The target is a DUF6894 domain-containing protein from Bradyrhizobium. Its binding site combines a hydrophobic patch, formed by strands and a helix, with acidic side chains, several of them clustered in one loop. The binder is a nanobody, and both chains are numbered sequentially.

Target sequence: MAIYYFDLRDGDEIVPDEEGVELRDLLAVQEEAARALAGLSWDSVQNFKGAQSHRMSIEVRDTHGPVMQVRFVFDITRWQ

Starting nanobody: QVQLQESGGGLVQAGGSLRLSCAASGRTFSLYLMGWFRQAPGKEREFVATVLFFGGSTVYADFVKGRFTLSRDNAKNMVYLQMNSLKPEDTAVYYCGASSSRRAVTPPESYKYWGQGTQVTVSS

Predicted starting complex, target first:
């Protein structure tokens, strides 16, 4: 078990994770990051205000530094 | 980073309803876990309800028993607590809190940003 921090980036804005979560291994870390980003991305898509692109990520760190990043990129190209 | 202001409290008779509002300001409101807590005189601040990000995951304290409904409107930077079937034991100052946690957390110490509170008084 180790503690991991899941910083949330939405475009140029970042909200650092000040709480952290104890997780067993990196697979658990990956699953947690992906689940959190998927939920946020779904809600974000439903609330877009005419934007055709949107970028969000979960940036995971531990007490020693960066561990992994999960990204969501939403780009709409209309050909009609 | 986020500033919070509660409103909508007041005096109501038992069985009545109130809708509390939490107005938030700040660049990244939609990126915070939002929660409602309450504190009666001489007691510790206790968890009422919390909701993740865009309303994805909601957790309620056991004493709520379906009487309260939490919602958030990220477009308006608002969080709401609809309180129905109010009881005298619901009398307290109600606080809105914000946390940077990515999971639903209930201890008040996990919430770093707080409003000033709104008084709810339920008469018998």
């Amino acid at each position: 078990m180790a503690i991991y921090y899941f910083d949330l980036r939405d475009g140029d804005e970042i909200v650092p994770d000040e709480e952290g979560v104890e997780l067993r291994d990196l697979l658990a870390v990956q699953e947690e990051a992906a689940r959190a980003l998927a939920g946020l991305s779904w809600d974000s898509v439903q609330n877009f205000k005419g934007a055709q692109s949107h970028r969000m990520s979960i940036e995971v760190r531990d007490t020693h530094g960066p561990v992994m990043q999960v990204r969501f990129v939403f780009d709409i190209t209309r050909w009609q | 980073q986020v500033q919070l202001q509660e409103s909508g409290g007041g005096l109501v008779q038992a069985g009545g309803s109130l809708r509390l509002s939490c107005a938030a300001s700040g660049r990244t409101f939609s990126l915070y876990l939002m929660g409602w807590f309450r504190q009666a005189p001489g007691k510790e601040r206790e968890f009422v309800a919390t909701v993740l990000f865009f309303g994805g995951s909601t957790v309620y304290a056991d004493f709520v028993k379906g009487r309260f409904t939490l919602s958030r409107d990220n477009a308006k930077n608002m969080v709401y607590l609809q309180m129905n079937s109010l009881k005298p034991e619901d009398t307290a100052v109600y606080y809105c809190g914000a946390s940077s946690s990515r999971r639903a957390v209930t201890p008040p110490e996990s919430y770093k940003y707080w409003g000033q509170g709104t008084q709810v008084t339920v008469s018998s």

All structures here are predicted, and every outcome is a computed assessment of the interface, not a measurement.

At the start, the binder's CDR1 lies against target L8, D10, E13 and V15. In CDR2, F53 touches target L8 and L40, and F54 rests on the helix. CDR3 meets the acidic loop at target E18 and E19. Each mutant is built on and compared with the working design, the best so far.

The mutant S57R, R103F, Y113K comes out behind in the prediction. Binder R103 starts out against target V21 with a salt bridge to E32, which phenylalanine cannot make. The mutant has no reliable pose, so its new contacts are unknown.

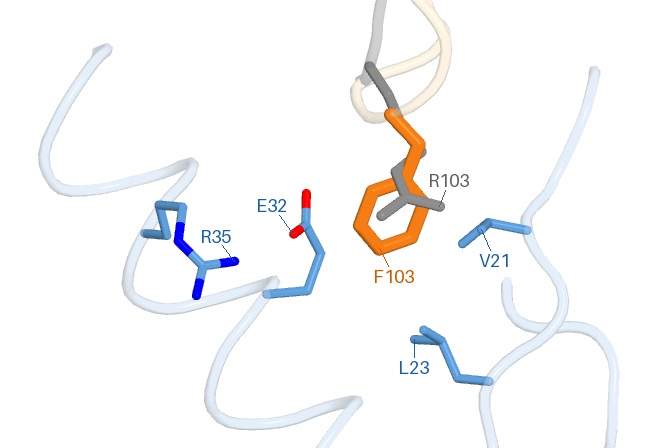
R103F beside target V21, E32 and R35, with the old side chain gray, the new one orange and target residues blue. In every panel, a dashed line is a polar contact in that particular model; a bond that most other predictions lack is treated as absent in the text.

Combining S57R, R102I and R103F also puts the design behind, again without a dependable pose. Besides the salt bridge at 103, it gives up R102, which hydrogen-bonds to the backbone of target F6 and V15.

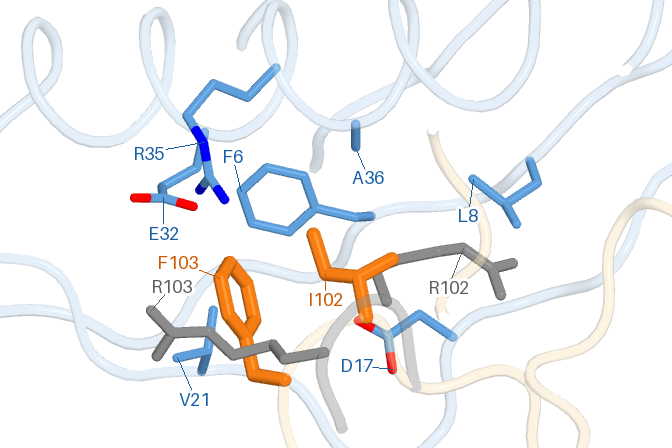
R102I and R103F near target F6, L8, V21 and E32.

With F54L, S101T and R103V, the prediction falls behind. Smaller side chains replace the ring on target D43 and S44 and the arginine paired with target E32. Lost packing or charge could matter, but the placement is too uncertain to tell.

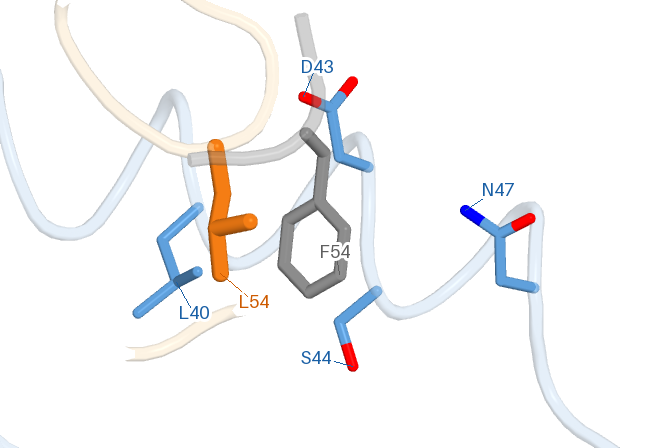
F54L, overlaid on the earlier pose, near target L40, D43 and S44.

L52R, F53G and A104L come out behind together. Of these positions, only 53 makes steady contact, covering target L8 and L40. Glycine would presumably leave them exposed, though no clear pose emerges.

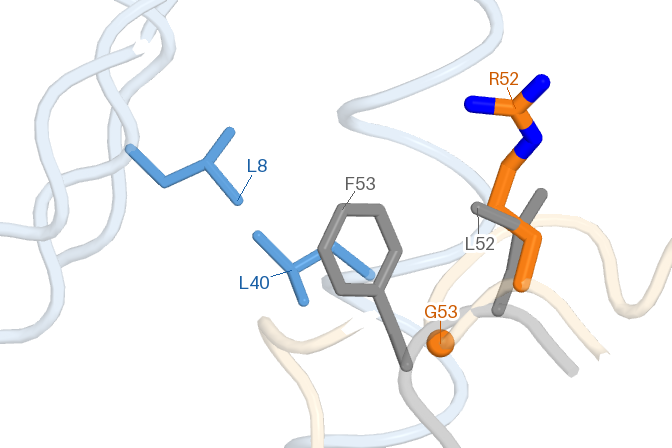
F53G and L52R with target L8 and L40.

R102I alone ranks behind and leaves the pose unsettled. An isoleucine side chain cannot donate hydrogen bonds to the target backbone, which suggests that the starting design relies on those from R102.

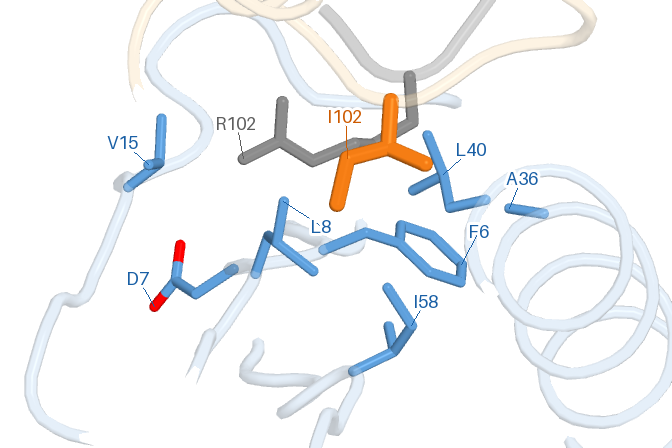
R102I among target F6, L8, V15 and A36.

S30Y, R102I and R103F come out ahead in the prediction and enter the working design. Y30 packs against and hydrogen-bonds to target D10, where serine had no steady contact. I102 trades backbone hydrogen bonds for nonpolar contact with target F6, L8 and A36. F103 lies against target V21 and E32, losing the salt bridge but also removing a positive charge near target R35. The same two CDR3 changes fell behind alongside S57R, so their value appears to depend on context, with Y30 perhaps supplying a compensating anchor.

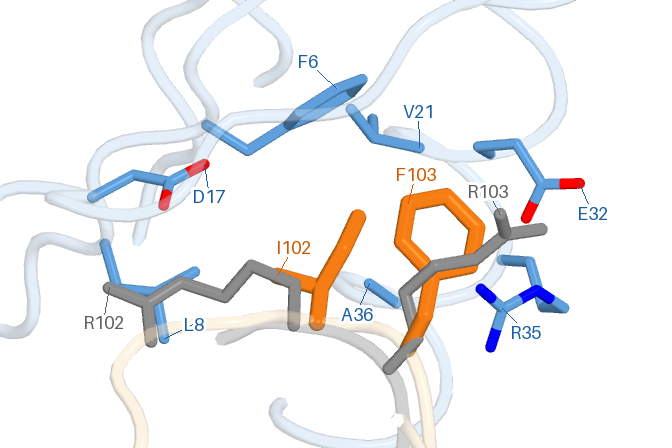
R102I and R103F with target F6, L8, V21, E32 and A36.

Y32N, S100Y and the reversal F103R leave the design far behind, with no trustworthy pose. They remove the rings on target V15 and V21 and enlarge a serine that bonds to the backbone of target E18. Any of these could be responsible.

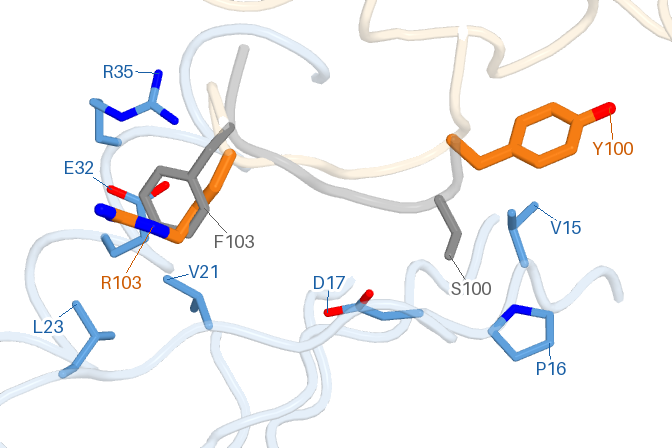
F103R and S100Y near target P16, D17, V21 and E32.

The single change F53P comes out ahead and is kept. Proline touches target L8 and L40 as phenylalanine did, but the pose shifts. Binder L31 exchanges target L40 for D10 and E13, F54 moves from target G39 to S44, and I102 leaves target F6. A compact, rigid residue may let the loops settle better while still covering the leucines, as glycine could not.

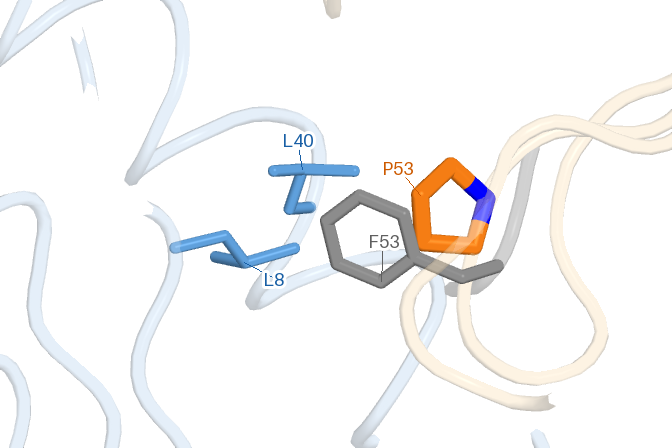
F53P at target L8 and L40, with the old binder laid onto the new pose.

The prediction places R27H, L52F and S110G behind. H27 makes a hydrogen bond to target E13 in place of a salt bridge, G110 loses the hydrogen bond to target E19, and F52 finds no steady partner. Binder S57 and S101 also lose hydrogen bonds, so a thinner polar network is a plausible cause.

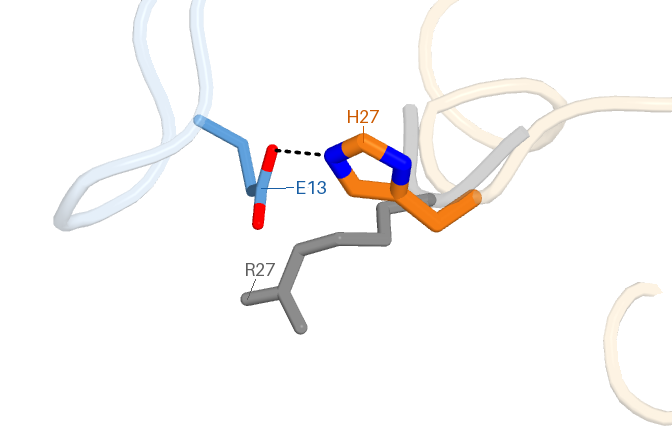
R27H beside target E13.

L31M, G55L and S100F come out far behind. M31 spreads further along the target strands, and L55 reaches target N47. However, F100 replaces hydrogen bonds to the backbone of target P16 and E18 with packing, and neighboring S101 loses its bond to target E19. Broader contact apparently does not make up for a poorer fit at the loop.

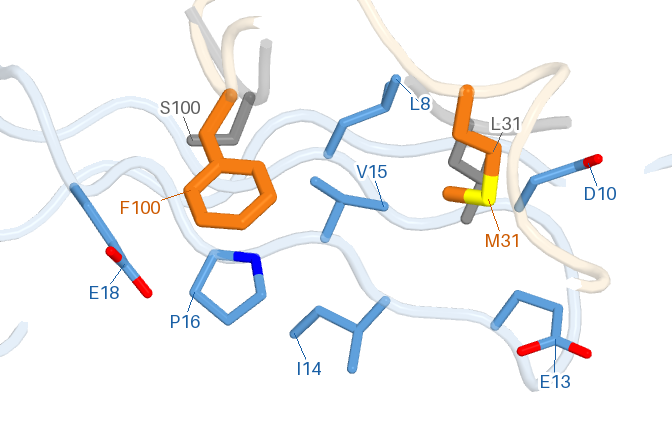
L31M and S100F with target L8, E13, V15, P16 and E18.

The mutant L31N, P53L, I102L lands far behind and cannot be placed with confidence. All three original residues touch the hydrophobic patch at target L8 or L40, so added polarity at 31 or altered shape at the other two may spoil the fit.

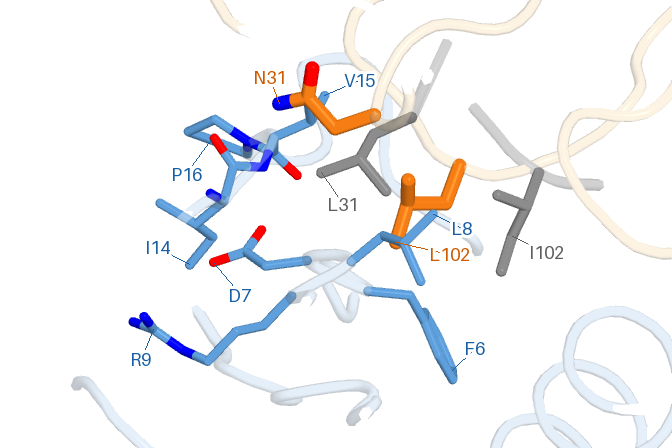
L31N and I102L, overlaid on the earlier pose, near target F6, L8 and V15.

Y30L, Y32M and S101D likewise finish far behind, with no reliable structure. The changes remove the tyrosines on target D10 and V15 and put a negative charge where serine bonds to target E19, inviting repulsion.

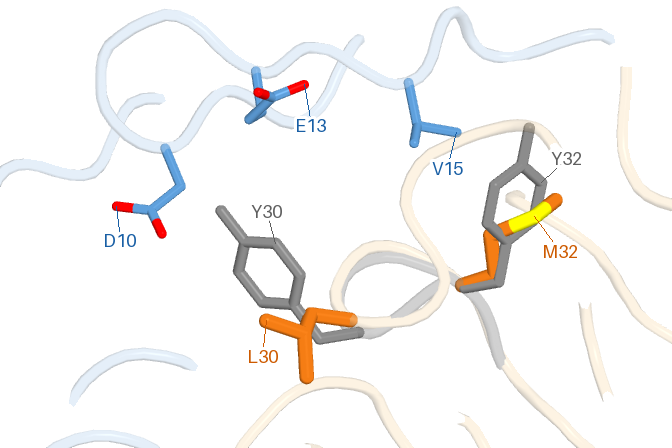
Y30L and Y32M, overlaid on the earlier pose, near target D10, E13 and V15.

With L31I, G56Y and Y113H, the design comes out far behind. Isoleucine branches differently from the leucine fitted against target L8 and V15, position 56 gains bulk near target D43, and the tyrosine bonded to target E18 is replaced. The pose is uncertain and the cause unresolved.

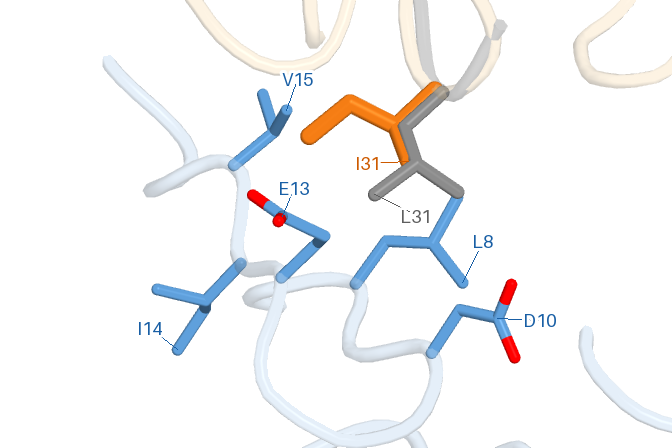
L31I, overlaid on the earlier pose, among target L8, D10, E13 and V15.

S57R, A104N and Y113K move ahead in the prediction and are carried forward. R57 and K113 replace hydrogen bonds with salt bridges to target D43 and E18, respectively. N104 hydrogen-bonds to target E19, which alanine only grazed. Each change suits an acidic partner, though none is tested alone. S57R and Y113K also appeared in a mutant that fell behind, so they may help only once the rest of the interface positions them.

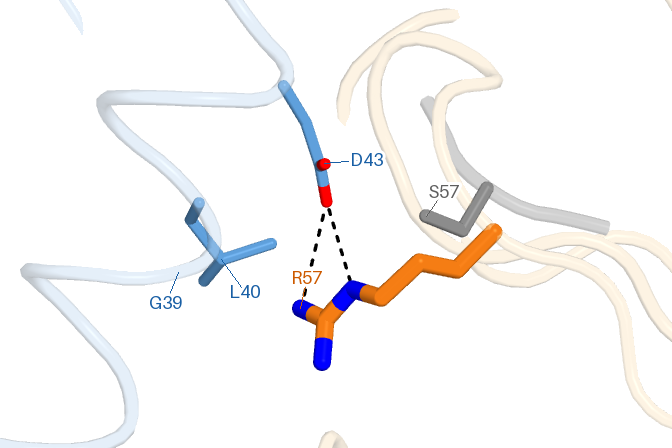
S57R beside target G39, L40 and D43.

F54Y, F103Y and N104E come out behind. Y54 adds a hydrogen bond to target D10 but leaves L40, while Y103 loses contact with target E32 and A36. E104 turns a hydrogen bond to target E19 into a close approach of like charges, which is probably unfavorable.

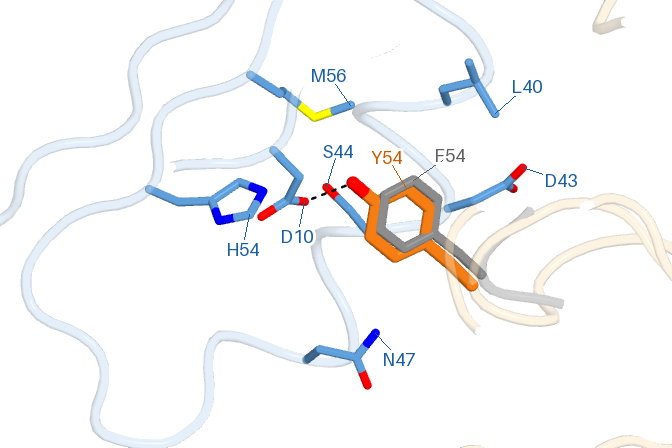
F54Y among target D10, L40, D43, S44 and M56.

G56L, S100D and K113R also trail the working design. R113 preserves the salt bridge to target E18, and L56 adds packing on target D43. The likelier liability is D100, which keeps a backbone hydrogen bond but brings its charge close to target D17 and E18. Binder S101 also loses its bond to target E19.

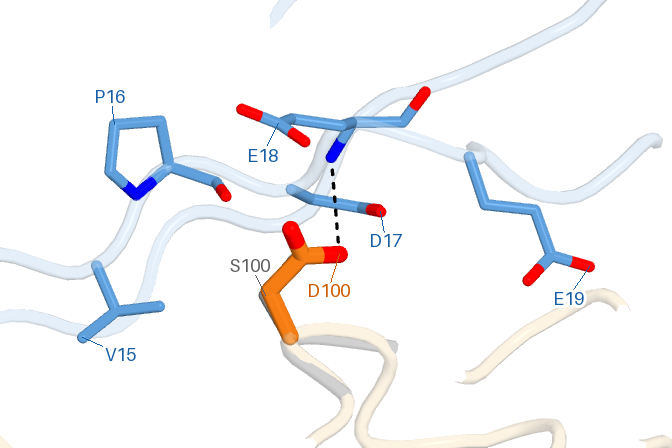
S100D near target P16, D17, E18 and E19.

The prediction puts Y32V, P53I and F54Y far behind, without a convincing pose. The mutant loses the ring on target V15 and the proline that may shape CDR2, and adds a hydroxyl to the ring touching target L40 and M56. Their effects cannot be separated.

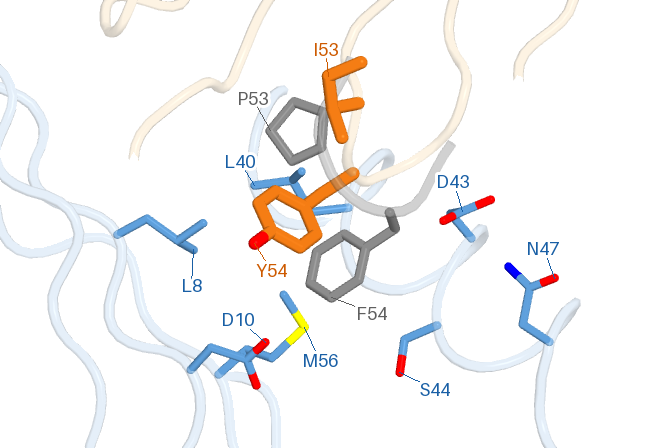
F54Y and P53I with target L8, L40, D43 and M56.

On its own, S101R comes out far behind. Although target E19 is adjacent, arginine forms no salt bridge and bonds to the backbone of target G20 instead. Both 101 and N104 lose their hydrogen bonds to target E19, and P53 leaves target L8. The long side chain seems to disrupt a fit that suits serine.

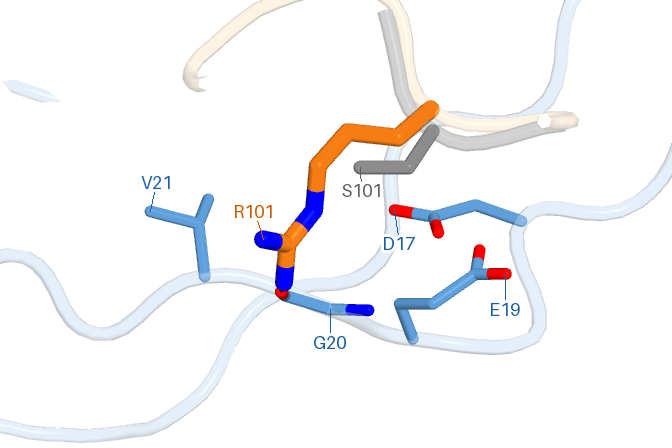
S101R beside target D17, E19, G20 and V21.

L31N, F103G and N104H fall far behind, and the pose is undetermined. Glycine removes the ring covering target F6, V21, E32 and A36, while asparagine puts a polar group at target L8 and V15. Both plausibly weaken the packing, and the hydrogen bond from 104 to target E19 may be lost too.

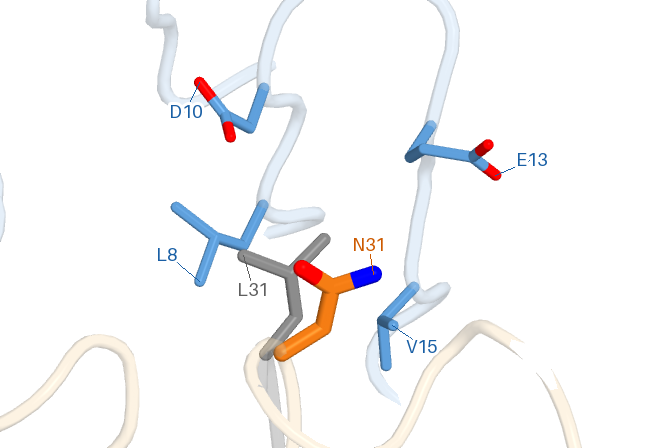
L31N, overlaid on the earlier pose, near target L8, D10, E13 and V15.

The best design therefore carries S30Y, F53P, S57R, R102I, R103F, A104N and Y113K. It comes out far ahead of the start, with a confidently predicted interface.

Final nanobody: QVQLQESGGGLVQAGGSLRLSCAASGRTFYLYLMGWFRQAPGKEREFVATVLPFGGRTVYADFVKGRFTLSRDNAKNMVYLQMNSLKPEDTAVYYCGASSSIFNVTPPESYKKWGQGTQVTVSS

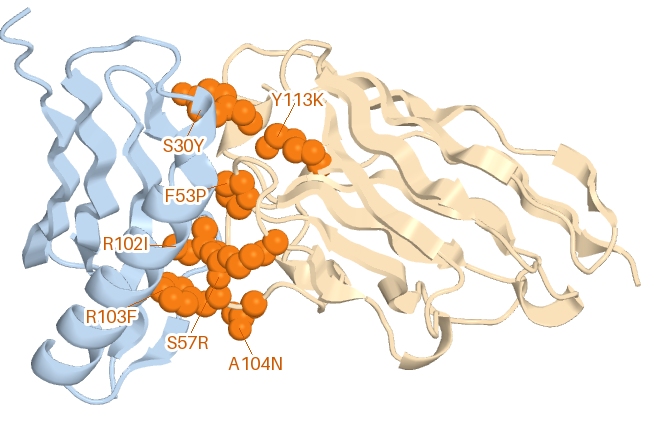
The final complex, with the target pale blue, the binder pale orange and the changed side chains as orange spheres.

Against this target, the predictions favor nonpolar side chains over the hydrophobic patch: binder L31 on target L8 and V15, Y32 on V15, a compact P53 on L8 and L40, F54 on L40 and M56, and F103 on F6, V21 and A36. Binder I102 is retained but is not among the main final contacts.

For the acidic residues, they favor positive charges and hydrogen-bond donors of the right reach. Binder R27, R57 and K113 pair with target E13, D43 and E18, respectively. Binder Y30 bonds to target D10, a small S100 to the loop backbone, and S101, N104 and S110 to target E19.

They disfavor acidic side chains facing that loop, bulk at binder 100 or 101, and stripping away the packing at 31, 32 or 103, although most of this evidence comes from combined changes. As S101R suggests, an opposite charge is favored only where the side chain also fits.